Student: What is the target, and where does the binder sit?

Tutor: It is a helix-turn-helix domain from Eubacteriales. The site combines an exposed strand, a neighbouring helix with hydrophobic and charged side chains, and a basic loop.

Student: Here is the target sequence: MKLTEFGRFSRKLRIDNGELLKDMATKLDVTVSYLSAVEIGKRNIPEKWEEEIVRAYHLNLQEREDLKKAIIYSKKVFKINVENFEKEEKDLILMLARKVDNMDEKEKNNLKQILFK

And the starting binder: GYYEELEDAVYEALEDYPDADIDIDIFYDEEFGKYEIQVTVTREGKKPRTLVIISSGEISEEGAYNAVEDFLEFDEDDGQYLEIYRINN

This is the structural model for those sequences.
Amino acid sequence: MKLTEFGRFSRKLRIDNGELLKDMATKLDVTVSYLSAVEIGKRNIPEKWEEEIVRAYHLNLQEREDLKKAIIYSKKVFKINVENFEKEEKDLILMLARKVDNMDEKEKNNLKQILFK
Amino acid sequence: GYYEELEDAVYEALEDYPDADIDIDIFYDEEFGKYEIQVTVTREGKKPRTLVIISSGEISEEGAYNAVEDFLEFDEDDGQYLEIYRINN
């Protein structure tokens, strides 16, 4: 398994601070195994980790922005508040989630044009 | 079988929520070539939350368990949510 963008960020952060995986796991109050699983994308990134990492490593503004990007690019879960959605709208979202892997670049570009019109 | 083992894994991940109303639907979508697990959890006094796991290949028991466990670990908001989790891609 390859590191996610988050895993690349966290590893670089540990190297820059002279830390082992265990040291970061302790700061985040998780096991080494759990942290490793998150870094390779087997587990979701806890929502609290952005703030906890910023605080624990005293990240400046640019480093925080880099962390945000790394988290966004690494997420596998898409969470939507659907309280006001009709059944048809929920169905459309699910159809897209099922289809997106099978779309070629032409199909993706056509969809983008529909959505941006 | 495959479906019963996945259902058992989902229920195992939900053991800490004995009062919740749980609806599980596990199927293969032939039109899109996707394996799906849909889990709706309604806790007493809370709005329903739905996790949809979508995979190009068969979903492992460990994968299902971990996805449901992660889904519940972030249950701090009292909103009605759809969460879509794609695996085995």

Tutor: All structures and binding changes here are computed, and would take experiments to confirm.

Student: The first trial is L82I. What does that leucine do?

Tutor: Binder Leu82, on strand 4, pairs backbones with target Ile80 and touches target Val82 and Leu94. Predicted affinity holds steady, so the starting design remains the current lead. Isoleucine trades target Leu94 for Lys90 and keeps the rest, suggesting either hydrophobic shape fits.

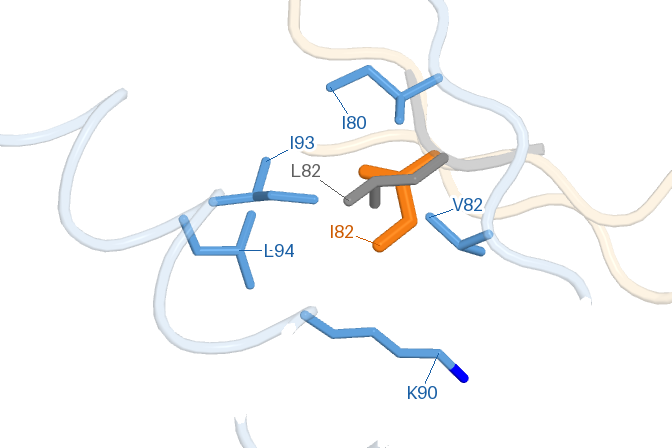
L82I, with the old side chain gray, the new orange, and target residues including Ile80, Val82, Lys90 and Leu94 blue. Here and below, any dashes link polar atoms that lie close in one sampled model; only those that persist from model to model count as bonds in the text.

Student: What about L82D, against those same hydrophobic neighbours?

Tutor: Predicted affinity falls sharply, and no reliable pose emerges. Burying a charge where leucine and isoleucine both fit is probably costly.

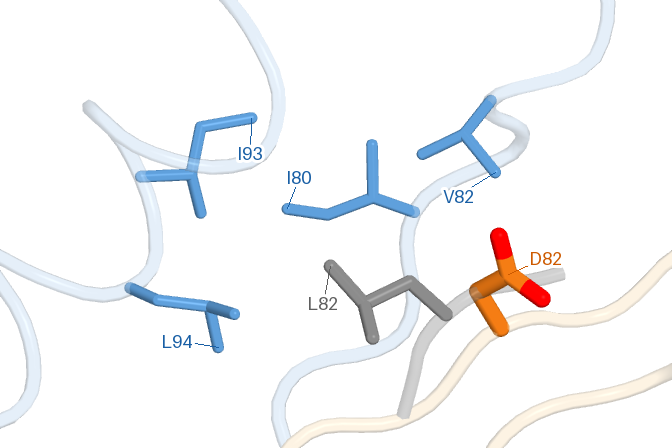
L82D laid onto the earlier pose, beside target Ile80, Val82, Ile93 and Leu94.

Student: R86F replaces strand 4's salt bridge to target Asp101. What follows?

Tutor: Predicted affinity barely moves. Phenylalanine pairs backbones with target Lys76 and meets target Phe78 and Ala97, perhaps offsetting the bridge and other lost contacts.

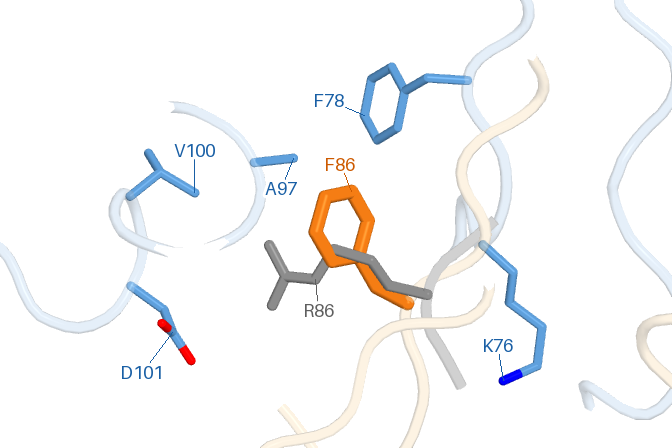
R86F near target Lys76, Phe78, Ala97 and Asp101.

Student: And D70Q, on helix 2?

Tutor: Binder Asp70 forms a salt bridge with target Arg43, and touches target Asn44, hydrogen-bonding to its backbone. The substitution leaves predicted affinity level. Glutamine keeps that hydrogen bond and rests against Arg43, so the charge seems dispensable.

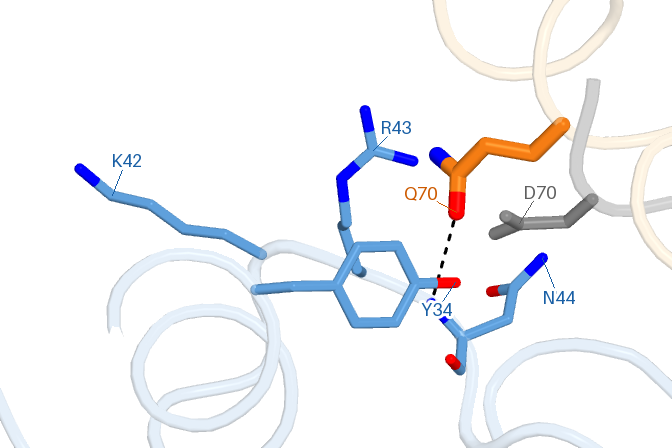
D70Q with target Tyr34, Lys42, Arg43 and Asn44.

Student: Binder Ile54, on strand 3, contacts target Ala97. How does I54W fare?

Tutor: Predicted affinity falls. The binder cannot be placed with confidence; possibly tryptophan is too bulky to fit against the target helix.

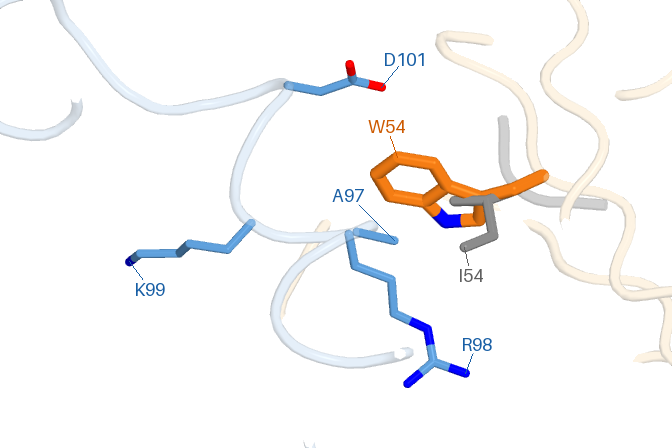
I54W beside target Ala97, Arg98, Lys99 and Asp101.

Student: What does Q80E do?

Tutor: Binder Gln80, in the loop before strand 4, pairs backbones with target Val82 and touches target Glu83. Predicted affinity rises, making this the current lead. Glutamate keeps those contacts, leans on Val82 and forms a salt bridge with target Lys90, the likely source of the gain. Nearby, binder Asp75 pairs with target Lys79, while contacts with target Pro46 and Lys48 disappear.

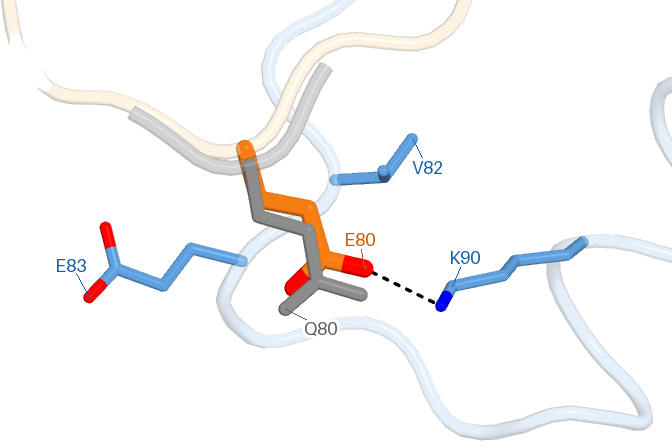
Q80E with target Val82, Glu83 and Lys90.

Student: Binder Asn66, on helix 2, lies against target Arg43. What about N66Y?

Tutor: There is little change in predicted affinity, so asparagine stays. Tyrosine meets the same arginine, and its ring apparently adds little.

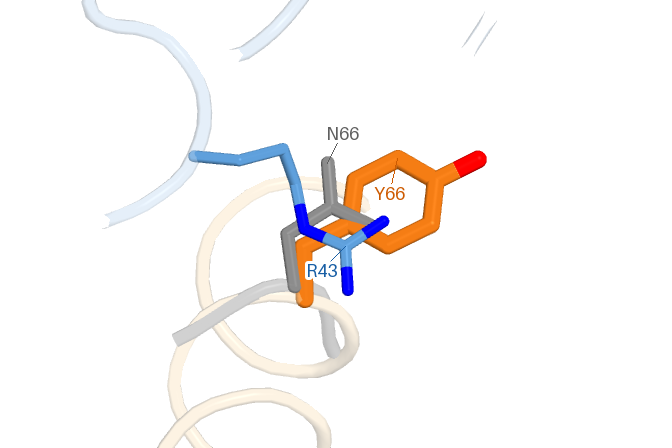
N66Y beside target Arg43.

Student: And E83Y, where the binder's own Glu83, on strand 4, touches target Lys79?

Tutor: Predicted affinity rises greatly, and the current lead now carries Q80E and E83Y. Tyrosine covers target Val77 as well as Lys79; its ring probably suits the valine and the lysine's hydrocarbon stem. Binder Phe74 also gains target Glu47 and Val77, and binder Phe32 gains target Met95, although some contacts go, including binder Asp75's salt bridge.

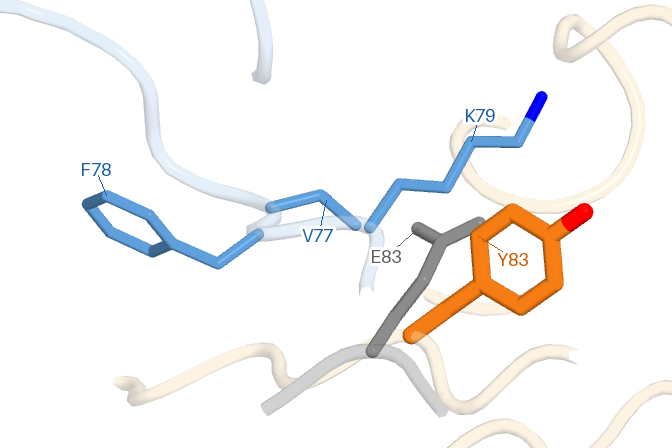
E83Y with target Val77, Phe78 and Lys79.

Student: Binder Phe74 now reaches from its loop to target Glu47, Val77 and Lys79. What happens with F74E?

Tutor: Predicted affinity falls. Glutamate hydrogen-bonds to target Asn44, but gives up the ring's packing and brings negative charge near target Glu47. Both could contribute.

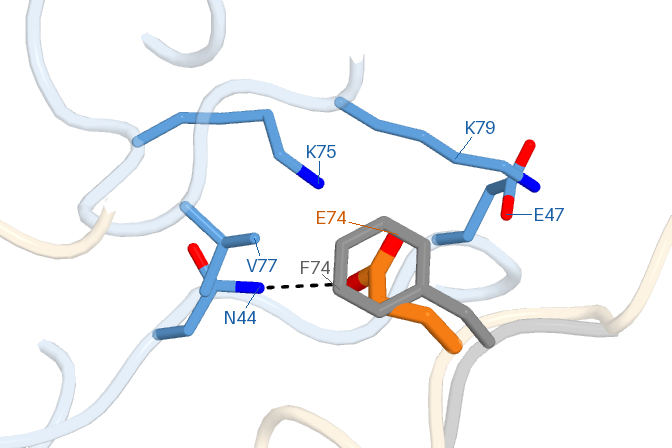
F74E among target Asn44, Glu47, Val77 and Lys79.

Student: How does L82I behave in the current lead, where leucine contacts target Ile80 and Val82?

Tutor: Again predicted affinity is essentially unchanged, and leucine stays. Isoleucine preserves both the backbone pairing and the packing, which probably explains the tolerance.

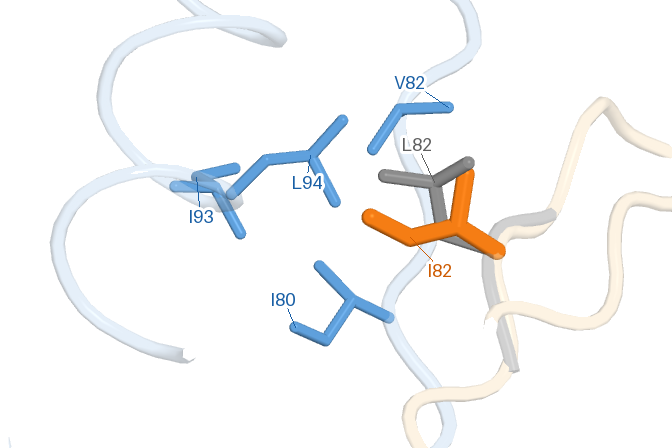
L82I with target Ile80, Val82, Ile93 and Leu94.

Student: D70I returns to the aspartate that engages target Arg43 and Asn44. What is the result?

Tutor: A fall in predicted affinity. Isoleucine bonds to Asn44 only through its own backbone, and binder Asn66 and Glu69 also lose Arg43, though binder Glu73 picks it up. Since glutamine is tolerated in the starting design, a hydrogen-bonding side chain seems to matter more than charge.

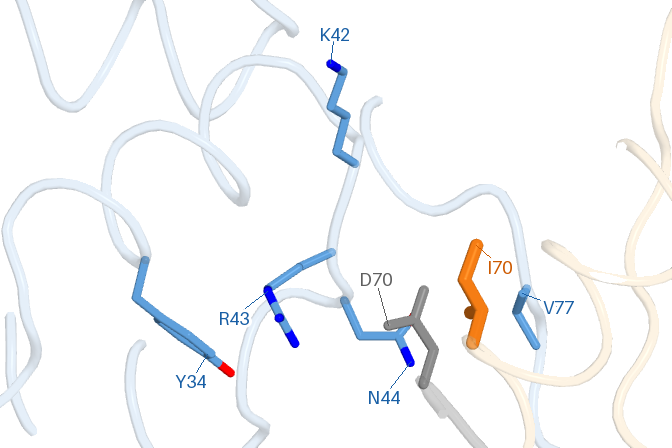
D70I near target Tyr34, Arg43, Asn44 and Val77.

Student: Binder Phe71, on helix 2, has no consistent target contact. What does F71I do?

Tutor: Predicted affinity falls steeply. Isoleucine has no consistent partner either, so direct contacts don't explain it. Elsewhere, some contacts with target Arg98, Lys79 and Glu83 vanish while others form. The ring may support the binder's own fold.

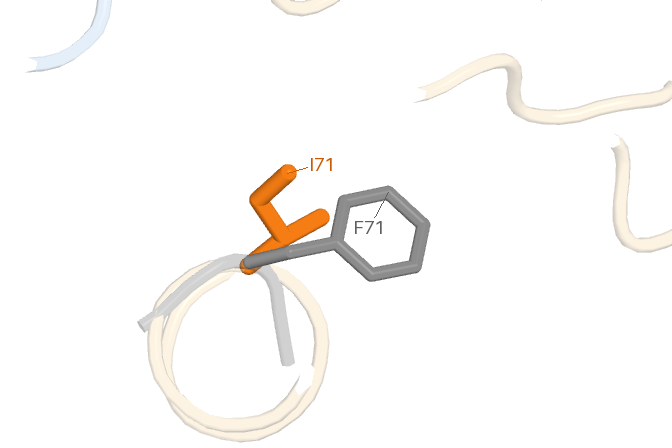
F71I, with no target residue near enough to draw.

Student: And F74N, at the ring lying on target Glu47, Val77 and Lys79?

Tutor: This trial brings a large fall in predicted affinity. Asparagine only grazes Glu47 and Lys79. With neutral and acidic replacements both losing ground, missing hydrophobic packing is a likelier cause than repulsion alone.

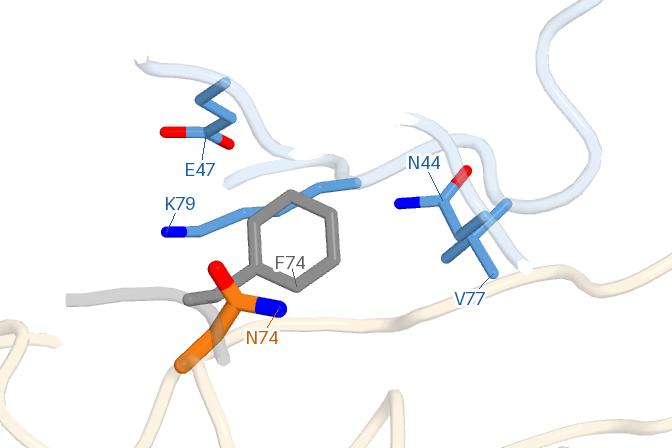
F74N with target Asn44, Glu47, Val77 and Lys79.

Student: In the same loop, binder Asp75 sits near the like-charged target Glu47. What about D75L?

Tutor: Predicted affinity stays about the same, and the substitution is not kept. Leucine finds no lasting partner, and binder Glu73 approaches Glu47 instead, bonding to its backbone but perhaps replacing one repulsion with another.

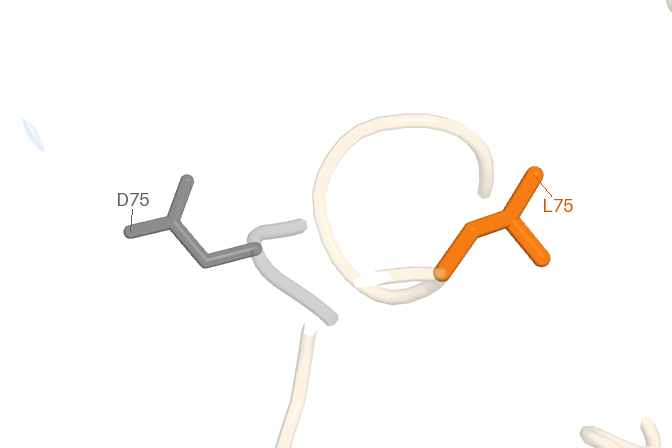
D75L, with the old binder laid onto the new pose and no target residue close enough to draw.

Student: What happens with K34R, on strand 2?

Tutor: Binder Lys34 lies along target Arg98 and forms a salt bridge with target Asp101. Predicted affinity falls, despite the conserved charge. Arginine exchanges those contacts for a hydrogen bond to Arg98's backbone, and binder Glu36 loses its packing against Arg98. Binder Arg86 picks up Asp101, but the broader head group at position 34 seems to fit this cluster less well.

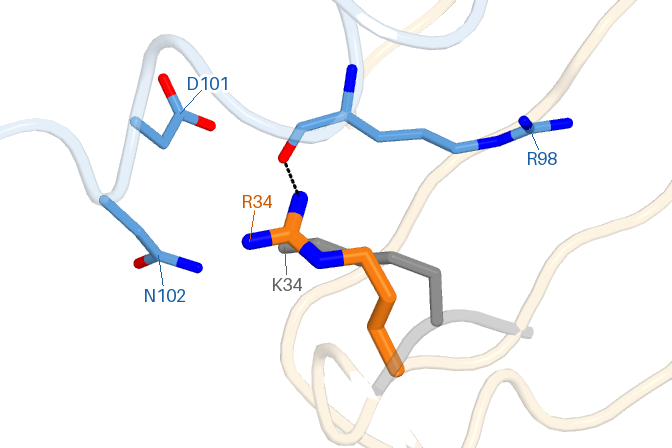
K34R beside target Arg98, Asp101 and Asn102.

Student: Binder Asp29, on strand 1, makes a salt bridge to target Arg98. And D29Q?

Tutor: It makes little difference to predicted affinity, so aspartate remains. Glutamine rests against Arg98 without the bridge, possibly because binder Glu36 already offers a countercharge.

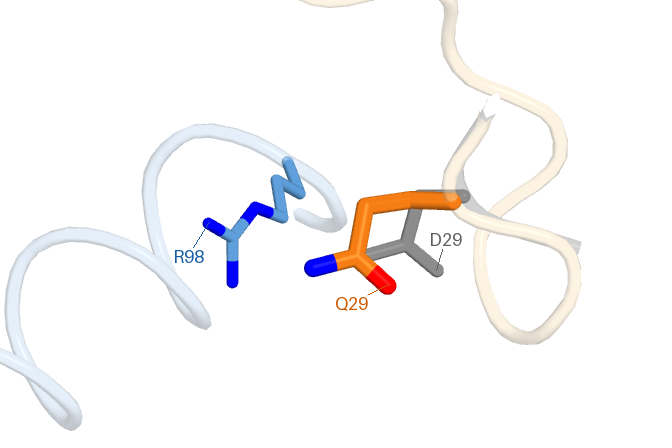
D29Q beside target Arg98.

Student: Which design is best overall?

Tutor: The one carrying Q80E and E83Y, with a confidently modelled interface and predicted affinity far above the start: GYYEELEDAVYEALEDYPDADIDIDIFYDEEFGKYEIQVTVTREGKKPRTLVIISSGEISEEGAYNAVEDFLEFDEDDGEYLYIYRINN

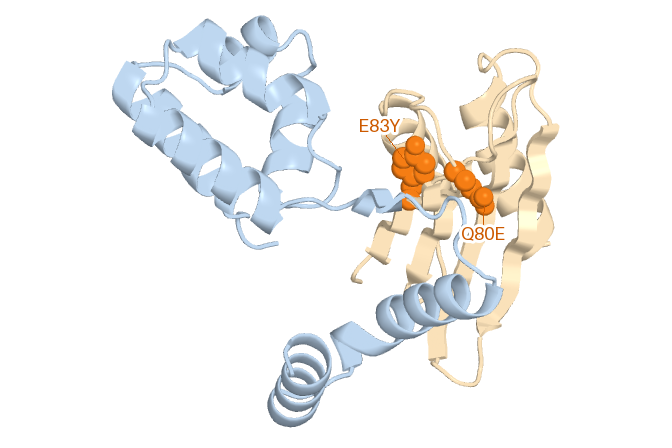
The whole final complex, with the target pale blue, the binder pale orange, and the Q80E and E83Y side chains as orange spheres.

Student: So what does this target want from a binder?

Tutor: The predictions favor backbone pairing from binder positions 80, 82 and 84 to target Val82, Ile80 and Phe78. Along that stretch, they favor glutamate at 80 for target Lys90, leucine or isoleucine at 82, and tyrosine at 83, which joins binder Phe74 over target Val77 and Lys79. Around it, the binder does best keeping a hydrogen-bonding side chain at 70 for target Asn44, lysine at 34 for target Arg98 and Asp101, isoleucine at 54 and phenylalanine at 71.

Binder positions 29, 66, 75 and 86 tolerate the substitutions tried. The predictions argue against aspartate at 82, polar replacements at 74, tryptophan at 54, arginine at 34, and isoleucine at 70 or 71.